The target is the TIR domain-containing protein from Vibrio.

Target sequence: MKIFVSYTTRDAIVTATSLFPVAETLERIGKPYVDVIHNDSADKQSRVERELMSSSLVFLLESSSIQESPWVKWELDNARRLGIPIKSIDVSQGMPSAEQILRVFQG

Starting antibody Fv, with heavy and light chains each numbered sequentially: VH: QVQLVQSGAEVKKPGASVKVSCKAFGYTFTDGLMHWVRQAPGQGLEWVGWIYPERGITRYAQKFQGRVTMTRDTSISTAYMELSRLRSDDTAVYYCARNRGDPEDLALAYWGQGTMVTVSS VL: DIQMTQSPSSVSASVGDRVTIACQASQSIDSYLNWYQQRPGKAPQLLIYKASNLQSGVPSRFSGSGSGTDFTLTINSLQPEDFATYYCQQDYSAPNTFGGGTKLEIK

Predicted starting complex, target first:
């Protein structure tokens, strides 16, 4: 199961450092794609497009500025249009624990 | 220059299966989605689903879940749609179709010539 | 699923006339609406994408307008080759459903 992680770094709580434990937890469920961690491509935009198109679902980290990100909007719009399911978790008060993440996928 | 060439017409009995092929020319087959759309005689267009050829990932309209299987062979740039447990109301022309370009551009700009599938006893 | 309703189901008009065809979505689809022409015995051909953009090679007498739930296709100065059935399609959300069609008869 490929999991495309959608997020914005417009909010200070969302960084490569804070995203790493999220990615590690998701590896227990499937194969996460977190662009800031996993995109080593010379053409980074093309890589993002291919990873989204091949994903089983999108996992959205809902931070305070999420509505302001054009990249998140693009990712969610295309998931909807392609029929890729979206799961989300509110991170406005802090990045989630492993238990909080696993509960979203188990329940 | 994009061209989609489909297999020939099929006549099937109820309960059988049919597999329609769609060979792509003029673009990198693995770069986009291949859609399937059908049209019963004298009726409108009905979206069946799509396949992403690079990964083999599929999405089907709920109506076809459990009866349709979309596959591909990337070595010959060919997509396939198989419909099982055929019944008379599956009689239709089946089209493969490709979008204009990138993911934001889902309009179906390129169509195969269609494959007539007739289901009769 | 988003249902697409076309009206009229058929229309008869003369060469040189202006014809309009309506398409209504069961919910807002923003501008994610496409128009296709299908001549008898032929595959559909894309006319208009994203509500108002003319596909390459399509004559300028064709135009599209609308957003939200209500859309129109307009043919200015009808030609004999415009005898066909016209379909709208939303690509806002999967399944990307089609309208029932409008048959244009030229008399």

All structures and outcomes here come from computational predictions of the binding interface, not from measurements.

## Mutant 1: heavy R55->S and R100->L

With heavy R55->S in CDR-H2 and heavy R100->L in CDR-H3, computed binding goes up. The starting antibody cannot be placed reliably on the target, whereas heavy S55 now rests against target S54. Heavy L100 makes no consistent contact. Shedding two long, positive side chains may ease the approach to an arginine-rich site, but their effects cannot be separated. This becomes the working design.

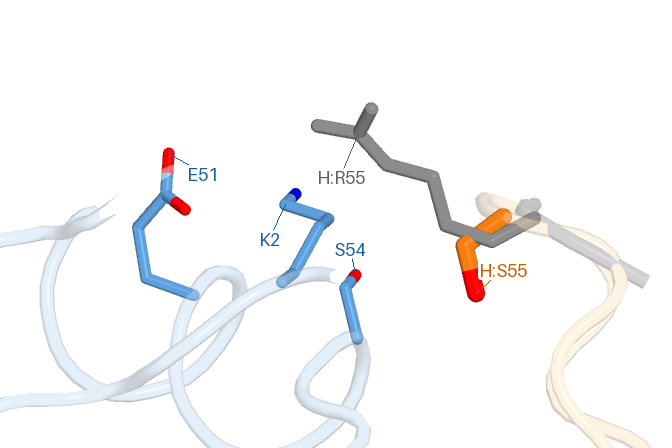
Heavy R55->S, with the old side chain in gray, the new one in orange, and target K2, E51 and S54 in blue. These views use one predicted model apiece and draw its polar contacts as dashes; the description keeps to bonds found in a majority of the models.

## Mutant 2: heavy G101->S and light Y92->D

Combining heavy G101->S in CDR-H3 with light Y92->D in CDR-L3 reduces predicted binding. Heavy G101 only grazes target M53, and serine finds no lasting partner. Light D92 keeps the backbone hydrogen bond to target R80 and trades ring packing for a salt bridge. Losing either that packing or glycine's flexibility could be the cost, and neither mutation is kept.

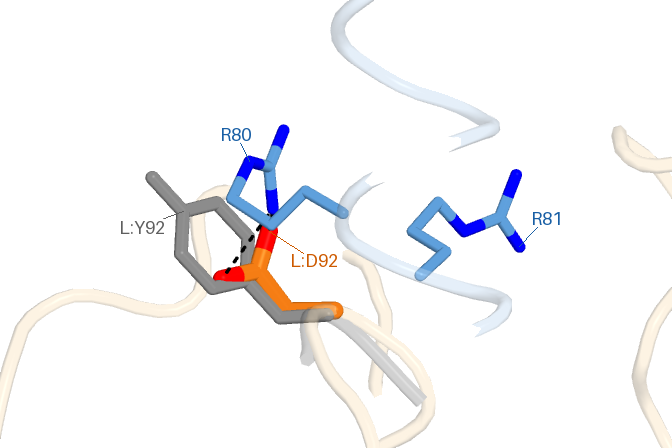
Light Y92->D beside target R80 and R81.

## Mutant 3: heavy I57->N

Heavy I57->N, in CDR-H2, scores far above the working design and is carried forward. Isoleucine simply leans on target S54. Asparagine keeps that contact and hydrogen-bonds to the backbone of target M53 and S55, where a helix gives way to a loop. Nearby, heavy Y52 gains contact with target R50, and heavy S55 hydrogen-bonds to target S54. A short amide seems well matched to the backbone groups exposed at this helix end.

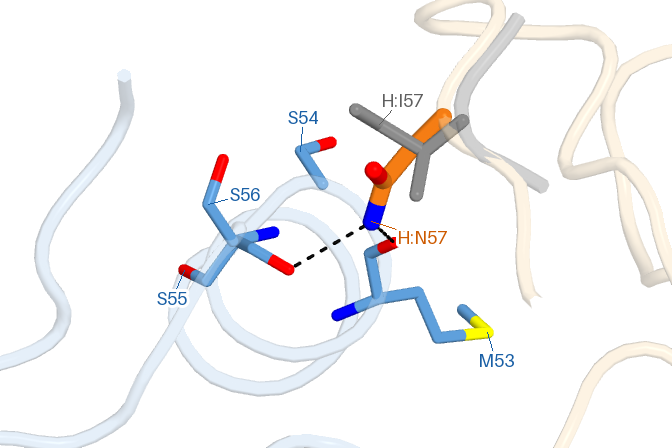
Heavy I57->N with target M53, S54, S55 and S56.

## Mutant 4: light D91->T

Light D91->T, in CDR-L3, leaves predicted binding essentially unchanged. Aspartate holds target R81 through a salt bridge and a backbone hydrogen bond, while threonine hardly reaches it. Heavy E104 also loses its backbone bond to that arginine, but light Y32 gains a hydrogen bond to it, which may compensate. The working design keeps aspartate.

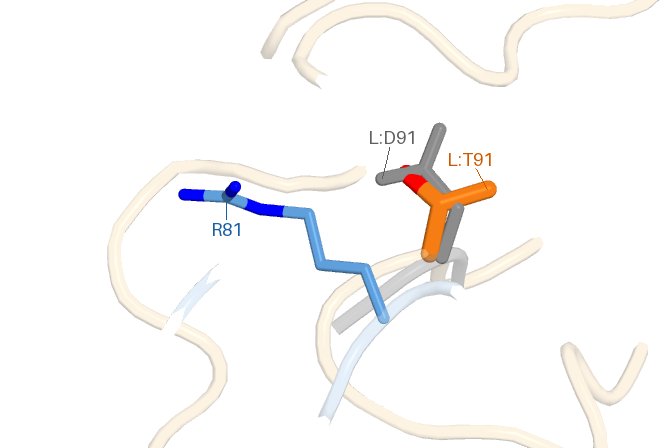
Light D91->T next to target R81.

## Mutant 5: heavy P103->W and light Y92->Q

The mutant carrying heavy P103->W in CDR-H3 and light Y92->Q in CDR-L3 ranks lower and is set aside. Tryptophan retains proline's contacts with target E49, M53, W74 and N78 and adds L52 and L82. Glutamine gives up tyrosine's hold on target R80 for a main-chain hydrogen bond with R81, and light S93 also leaves target R80. Those losses may outweigh the added hydrophobic contact, though either mutation could be responsible.

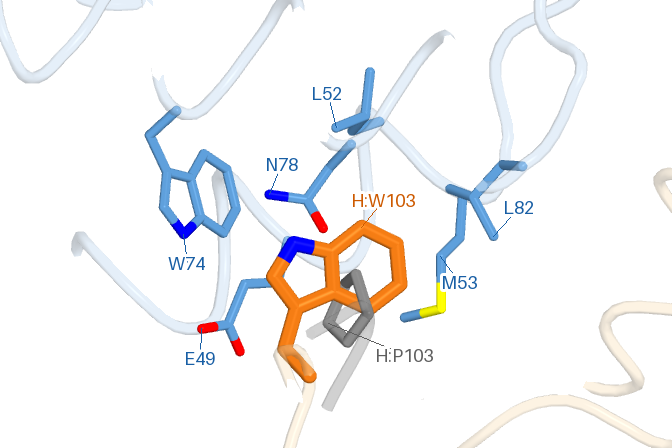
Heavy P103->W among target E49, L52, M53, W74, N78 and L82.

## Mutant 6: heavy Y52->T and E104->Y

With heavy Y52->T in CDR-H2 and heavy E104->Y in CDR-H3, computed binding goes down sharply. Heavy Y104 reaches beyond glutamate's contacts with target W74 and R81 to E49, L52, M53, N78 and L82. However, heavy T52 touches only target M53, where the ring also covers R50 and S54. Heavy W50, S55 and N57 lose hydrogen bonds too, suggesting that CDR-H2 as a whole sits less well. The pair is dropped.

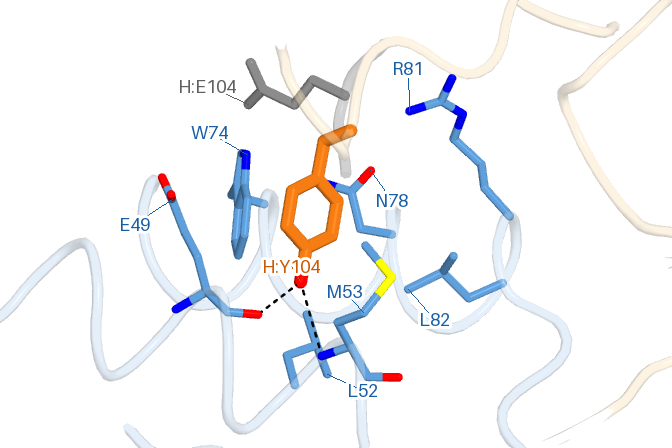
Heavy E104->Y with target E49, L52, M53, W74, N78, R81 and L82.

## Mutant 7: heavy W50->E

The heavy W50->E mutant, altered in CDR-H2, is predicted to bind far worse. Tryptophan lies against target L82 and hydrogen-bonds to its backbone. With glutamate, the complex no longer has a dependable predicted arrangement. A carboxylate offers neither the indole's broad nonpolar face nor its hydrogen-bond donor, so an anchor has probably been removed. Tryptophan stays.

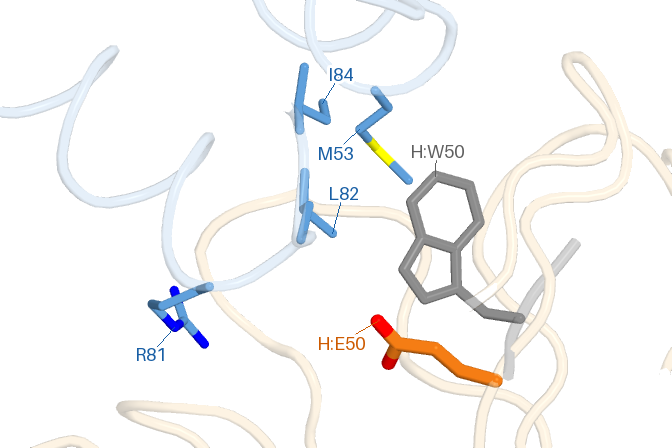
Heavy W50->E near target M53, R81, L82 and I84.

## Mutant 8: heavy N57->Y

Heavy N57->Y, in CDR-H2, scores far below the working design. The ring spreads over target K2, S54, S55 and S56, but asparagine's hydrogen bonds to the backbone of target M53 and S55 disappear. Heavy R59 picks up a bond to the target S55 backbone, evidently without making up the difference. Precise polar pairing appears to matter more here than surface covered, and asparagine is retained.

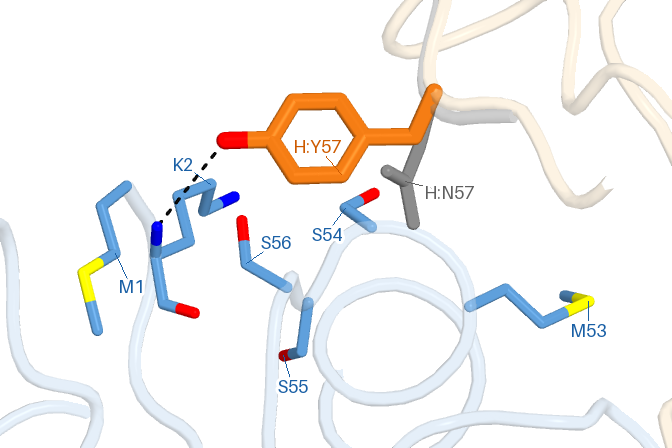
Heavy N57->Y alongside target K2, M53, S54, S55 and S56.

## Mutant 9: heavy Y52->F

After heavy Y52->F in CDR-H2, computed binding holds about level. Phenylalanine covers target R50, M53 and S54 just as tyrosine does, which suggests that the hydroxyl is dispensable. Elsewhere, heavy E54 gains a salt bridge to target R50 and heavy R59 settles against target S56, while heavy P103 leaves target W74. The working design keeps tyrosine.

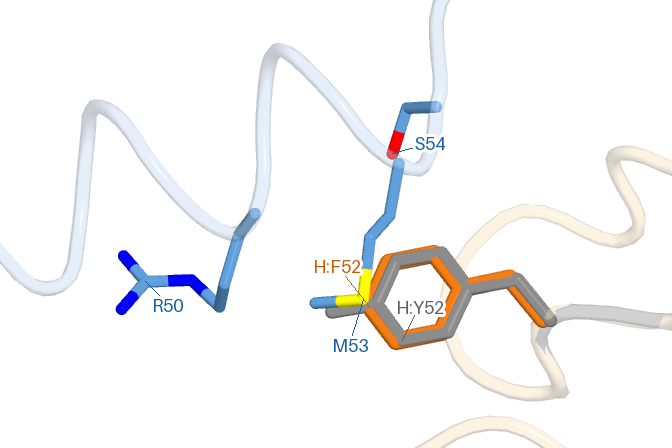
Heavy Y52->F with target R50, M53 and S54.

## Mutant 10: light Y32->V

Light Y32->V, in CDR-L1, reduces predicted binding and is not kept. Tyrosine lies against target R81, whereas the shorter valine only brushes it. The salt bridge from light D91 to that arginine also goes. The ring probably both shelters the arginine and holds it in position for its other partners.

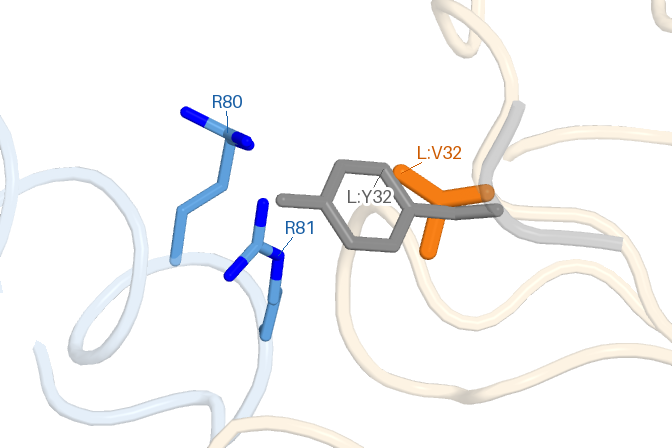
Light Y32->V near target R80 and R81.

## Mutant 11: heavy R59->W and light D91->G

Together, heavy R59->W in CDR-H2 and light D91->G in CDR-L3 rank lower than the working design. Tryptophan stays against target G83 and hydrogen-bonds to its backbone, in place of arginine's bond to the target S56 backbone. Glycine all but releases target R81, and heavy E104 and light N96 lose their bonds to it, although light Y32 gains one. The weakened network is a plausible cause, but the mutations are not tested separately. Neither is carried forward.

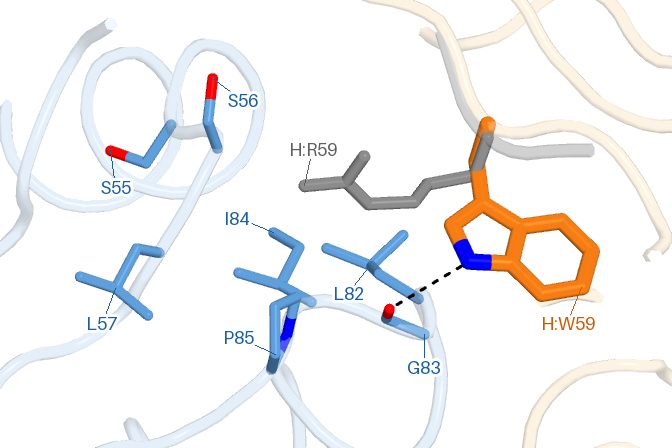
Heavy R59->W beside target S55 to L57 and L82 to P85.

## Mutant 12: light N96->Y

Light N96->Y, in CDR-L3, scores about the same as the working design. Tyrosine preserves the hydrogen bond to the target R81 backbone and adds packing there. In exchange, heavy P103 loses target W74, heavy L106 loses target L82, and light A94 loses its main-chain bond with target R80. The larger ring seems to fit at its neighbors' expense, and asparagine remains.

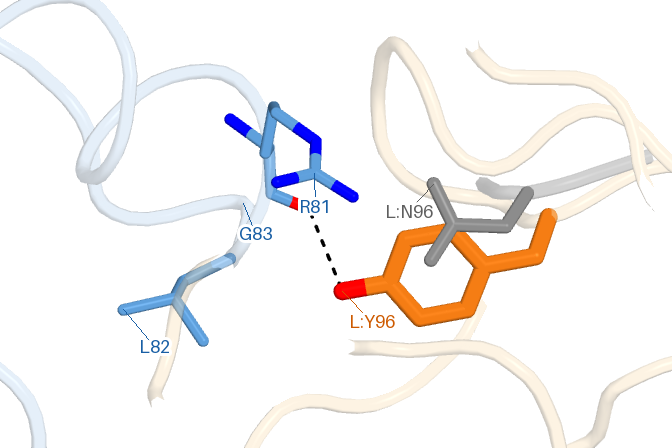
Light N96->Y with target R81, L82 and G83.

## Mutant 13: light Y92->F

With light Y92->F in CDR-L3, predicted binding is effectively unchanged. Both residues rest on target R80 and make the backbone hydrogen bond to it, so the hydroxyl appears to add little. Heavy Y52 loses contact with target R50 and heavy R59 loses its bond to the target S56 backbone, at no evident cost. The mutation is not adopted.

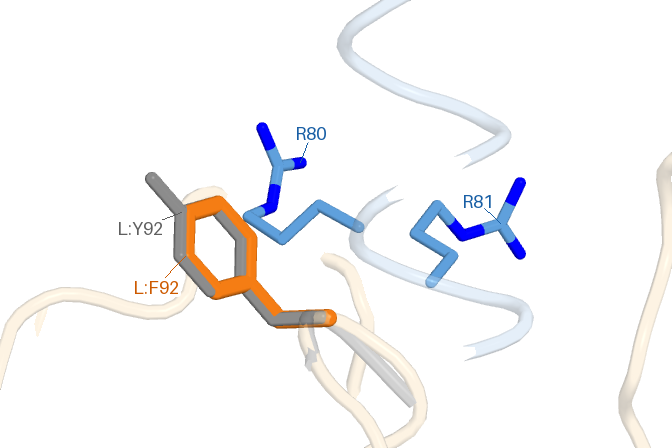
Light Y92->F next to target R80 and R81.

## Mutant 14: heavy E104->F

Heavy E104->F, in CDR-H3, improves predicted binding and joins the working design. Glutamate's hydrogen bond to target W74 is lost, but the backbone bond to target R81 survives. The ring nestles among target E49, L52, M53, W74, N78 and L82, while heavy P103 withdraws from target E49 and W74. This patch between helices is largely hydrophobic and includes an acid, so it likely suits a neutral ring better than a carboxylate.

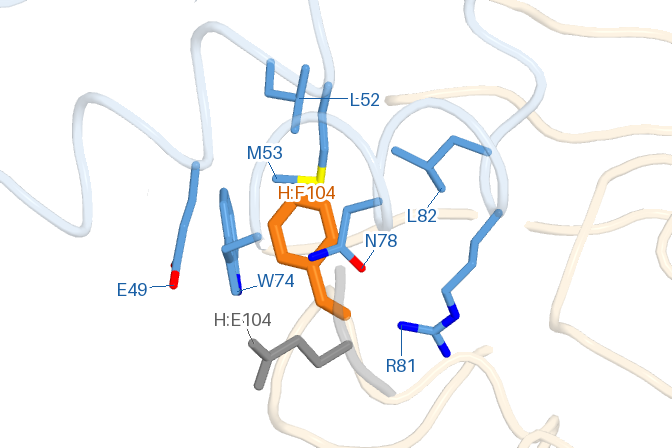
Heavy E104->F among target E49, L52, M53, W74, N78, R81 and L82.

## Mutant 15: light Y92->F with heavy F104 in place

Repeated on the new working design, light Y92->F again ranks about level. The ring contact and backbone hydrogen bond to target R80 persist, this time with no contacts changing elsewhere. Either aromatic seems to serve at this CDR-L3 position, and tyrosine stays.

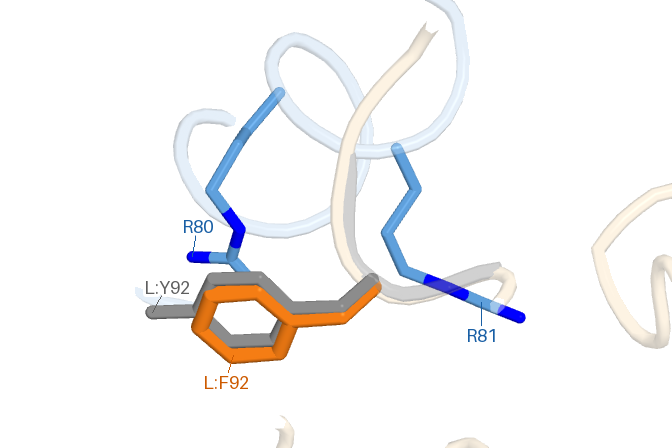
Light Y92->F beside target R80 and R81.

## Mutant 16: heavy F104->Y

Heavy F104->Y, in CDR-H3, is predicted to bind about equally well, so phenylalanine is retained. Tyrosine fills the same patch and adds hydrogen bonds to the backbone of target E49 and M53. Heavy D102 no longer sits near the like charge of target E49, but heavy Y52 loses target R50 and S54, perhaps offsetting the gains. Mutant 6 differs from this one only by heavy Y52->T, which points to the threonine as the source of its steep drop.

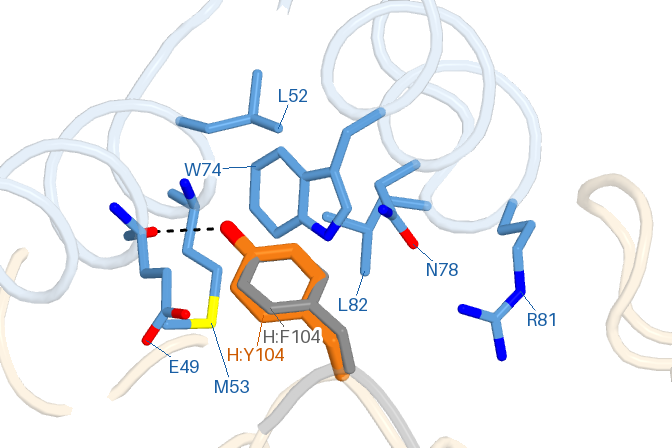
Heavy F104->Y with target E49, L52, M53, W74, N78, R81 and L82.

## Mutant 17: heavy N57->Y with heavy F104 in place

When heavy N57->Y is made in the current working design, computed binding again goes down steeply. Tyrosine lies along target S54, S55 and S56 and this time bonds to the target S55 backbone. It still lacks asparagine's bond to target M53, and heavy Y52 loses target S54. Both tyrosine mutants suggest that a bulky ring cannot reproduce the amide's fit in this part of CDR-H2. Asparagine is kept.

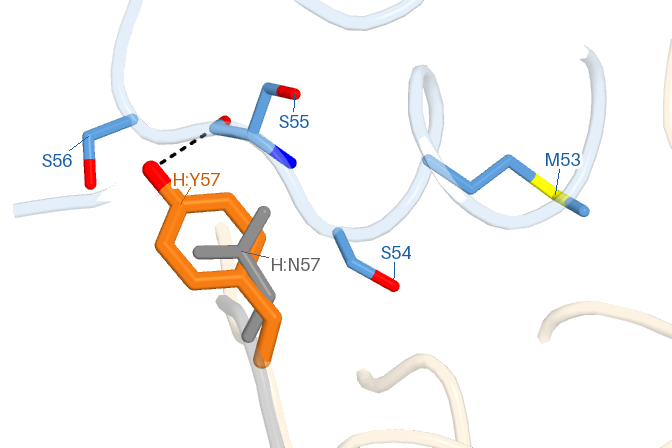
Heavy N57->Y near target M53, S54, S55 and S56.

## The final design and what the target wants

The best design is mutant 14, carrying heavy R55->S, I57->N, R100->L and E104->F. It ranks far higher than the start, and its interface is predicted with confidence.

Final sequences: VH: QVQLVQSGAEVKKPGASVKVSCKAFGYTFTDGLMHWVRQAPGQGLEWVGWIYPESGNTRYAQKFQGRVTMTRDTSISTAYMELSRLRSDDTAVYYCARNLGDPFDLALAYWGQGTMVTVSS VL: DIQMTQSPSSVSASVGDRVTIACQASQSIDSYLNWYQQRPGKAPQLLIYKASNLQSGVPSRFSGSGSGTDFTLTINSLQPEDFATYYCQQDYSAPNTFGGGTKLEIK

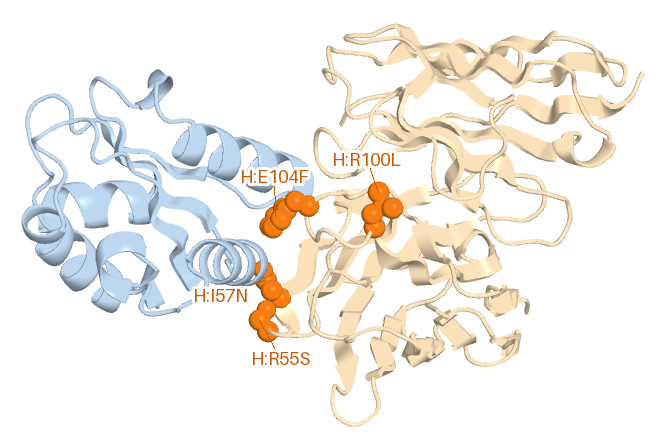
The whole final complex, with the target in pale blue, the antibody in pale orange and the side chains that differ from the start as orange spheres.

Around target M53 to S55, the predictions favor a short amide at heavy 57 to bond with the backbone, supported by tyrosine or phenylalanine at heavy 52. Serine at heavy 55 fits alongside, though its benefit is seen only together with heavy L100. On the hydrophobic surface of target L52, M53, W74 and L82, they favor phenylalanine or tyrosine at heavy 104, with tryptophan at heavy 50 holding target L82.

For target R80 and R81, the predictions favor aromatic rings at light 92 and light 32, respectively, backed by hydrogen bonds involving the backbone. Salt bridges look less important, since light 91 tolerates threonine.

The changes to avoid are an acid at heavy 50, isoleucine or tyrosine at heavy 57, and small side chains in place of the rings at heavy 52 or light 32. Extra contact alone does not reliably improve predicted binding, especially when neighboring residues lose their own hold on the target.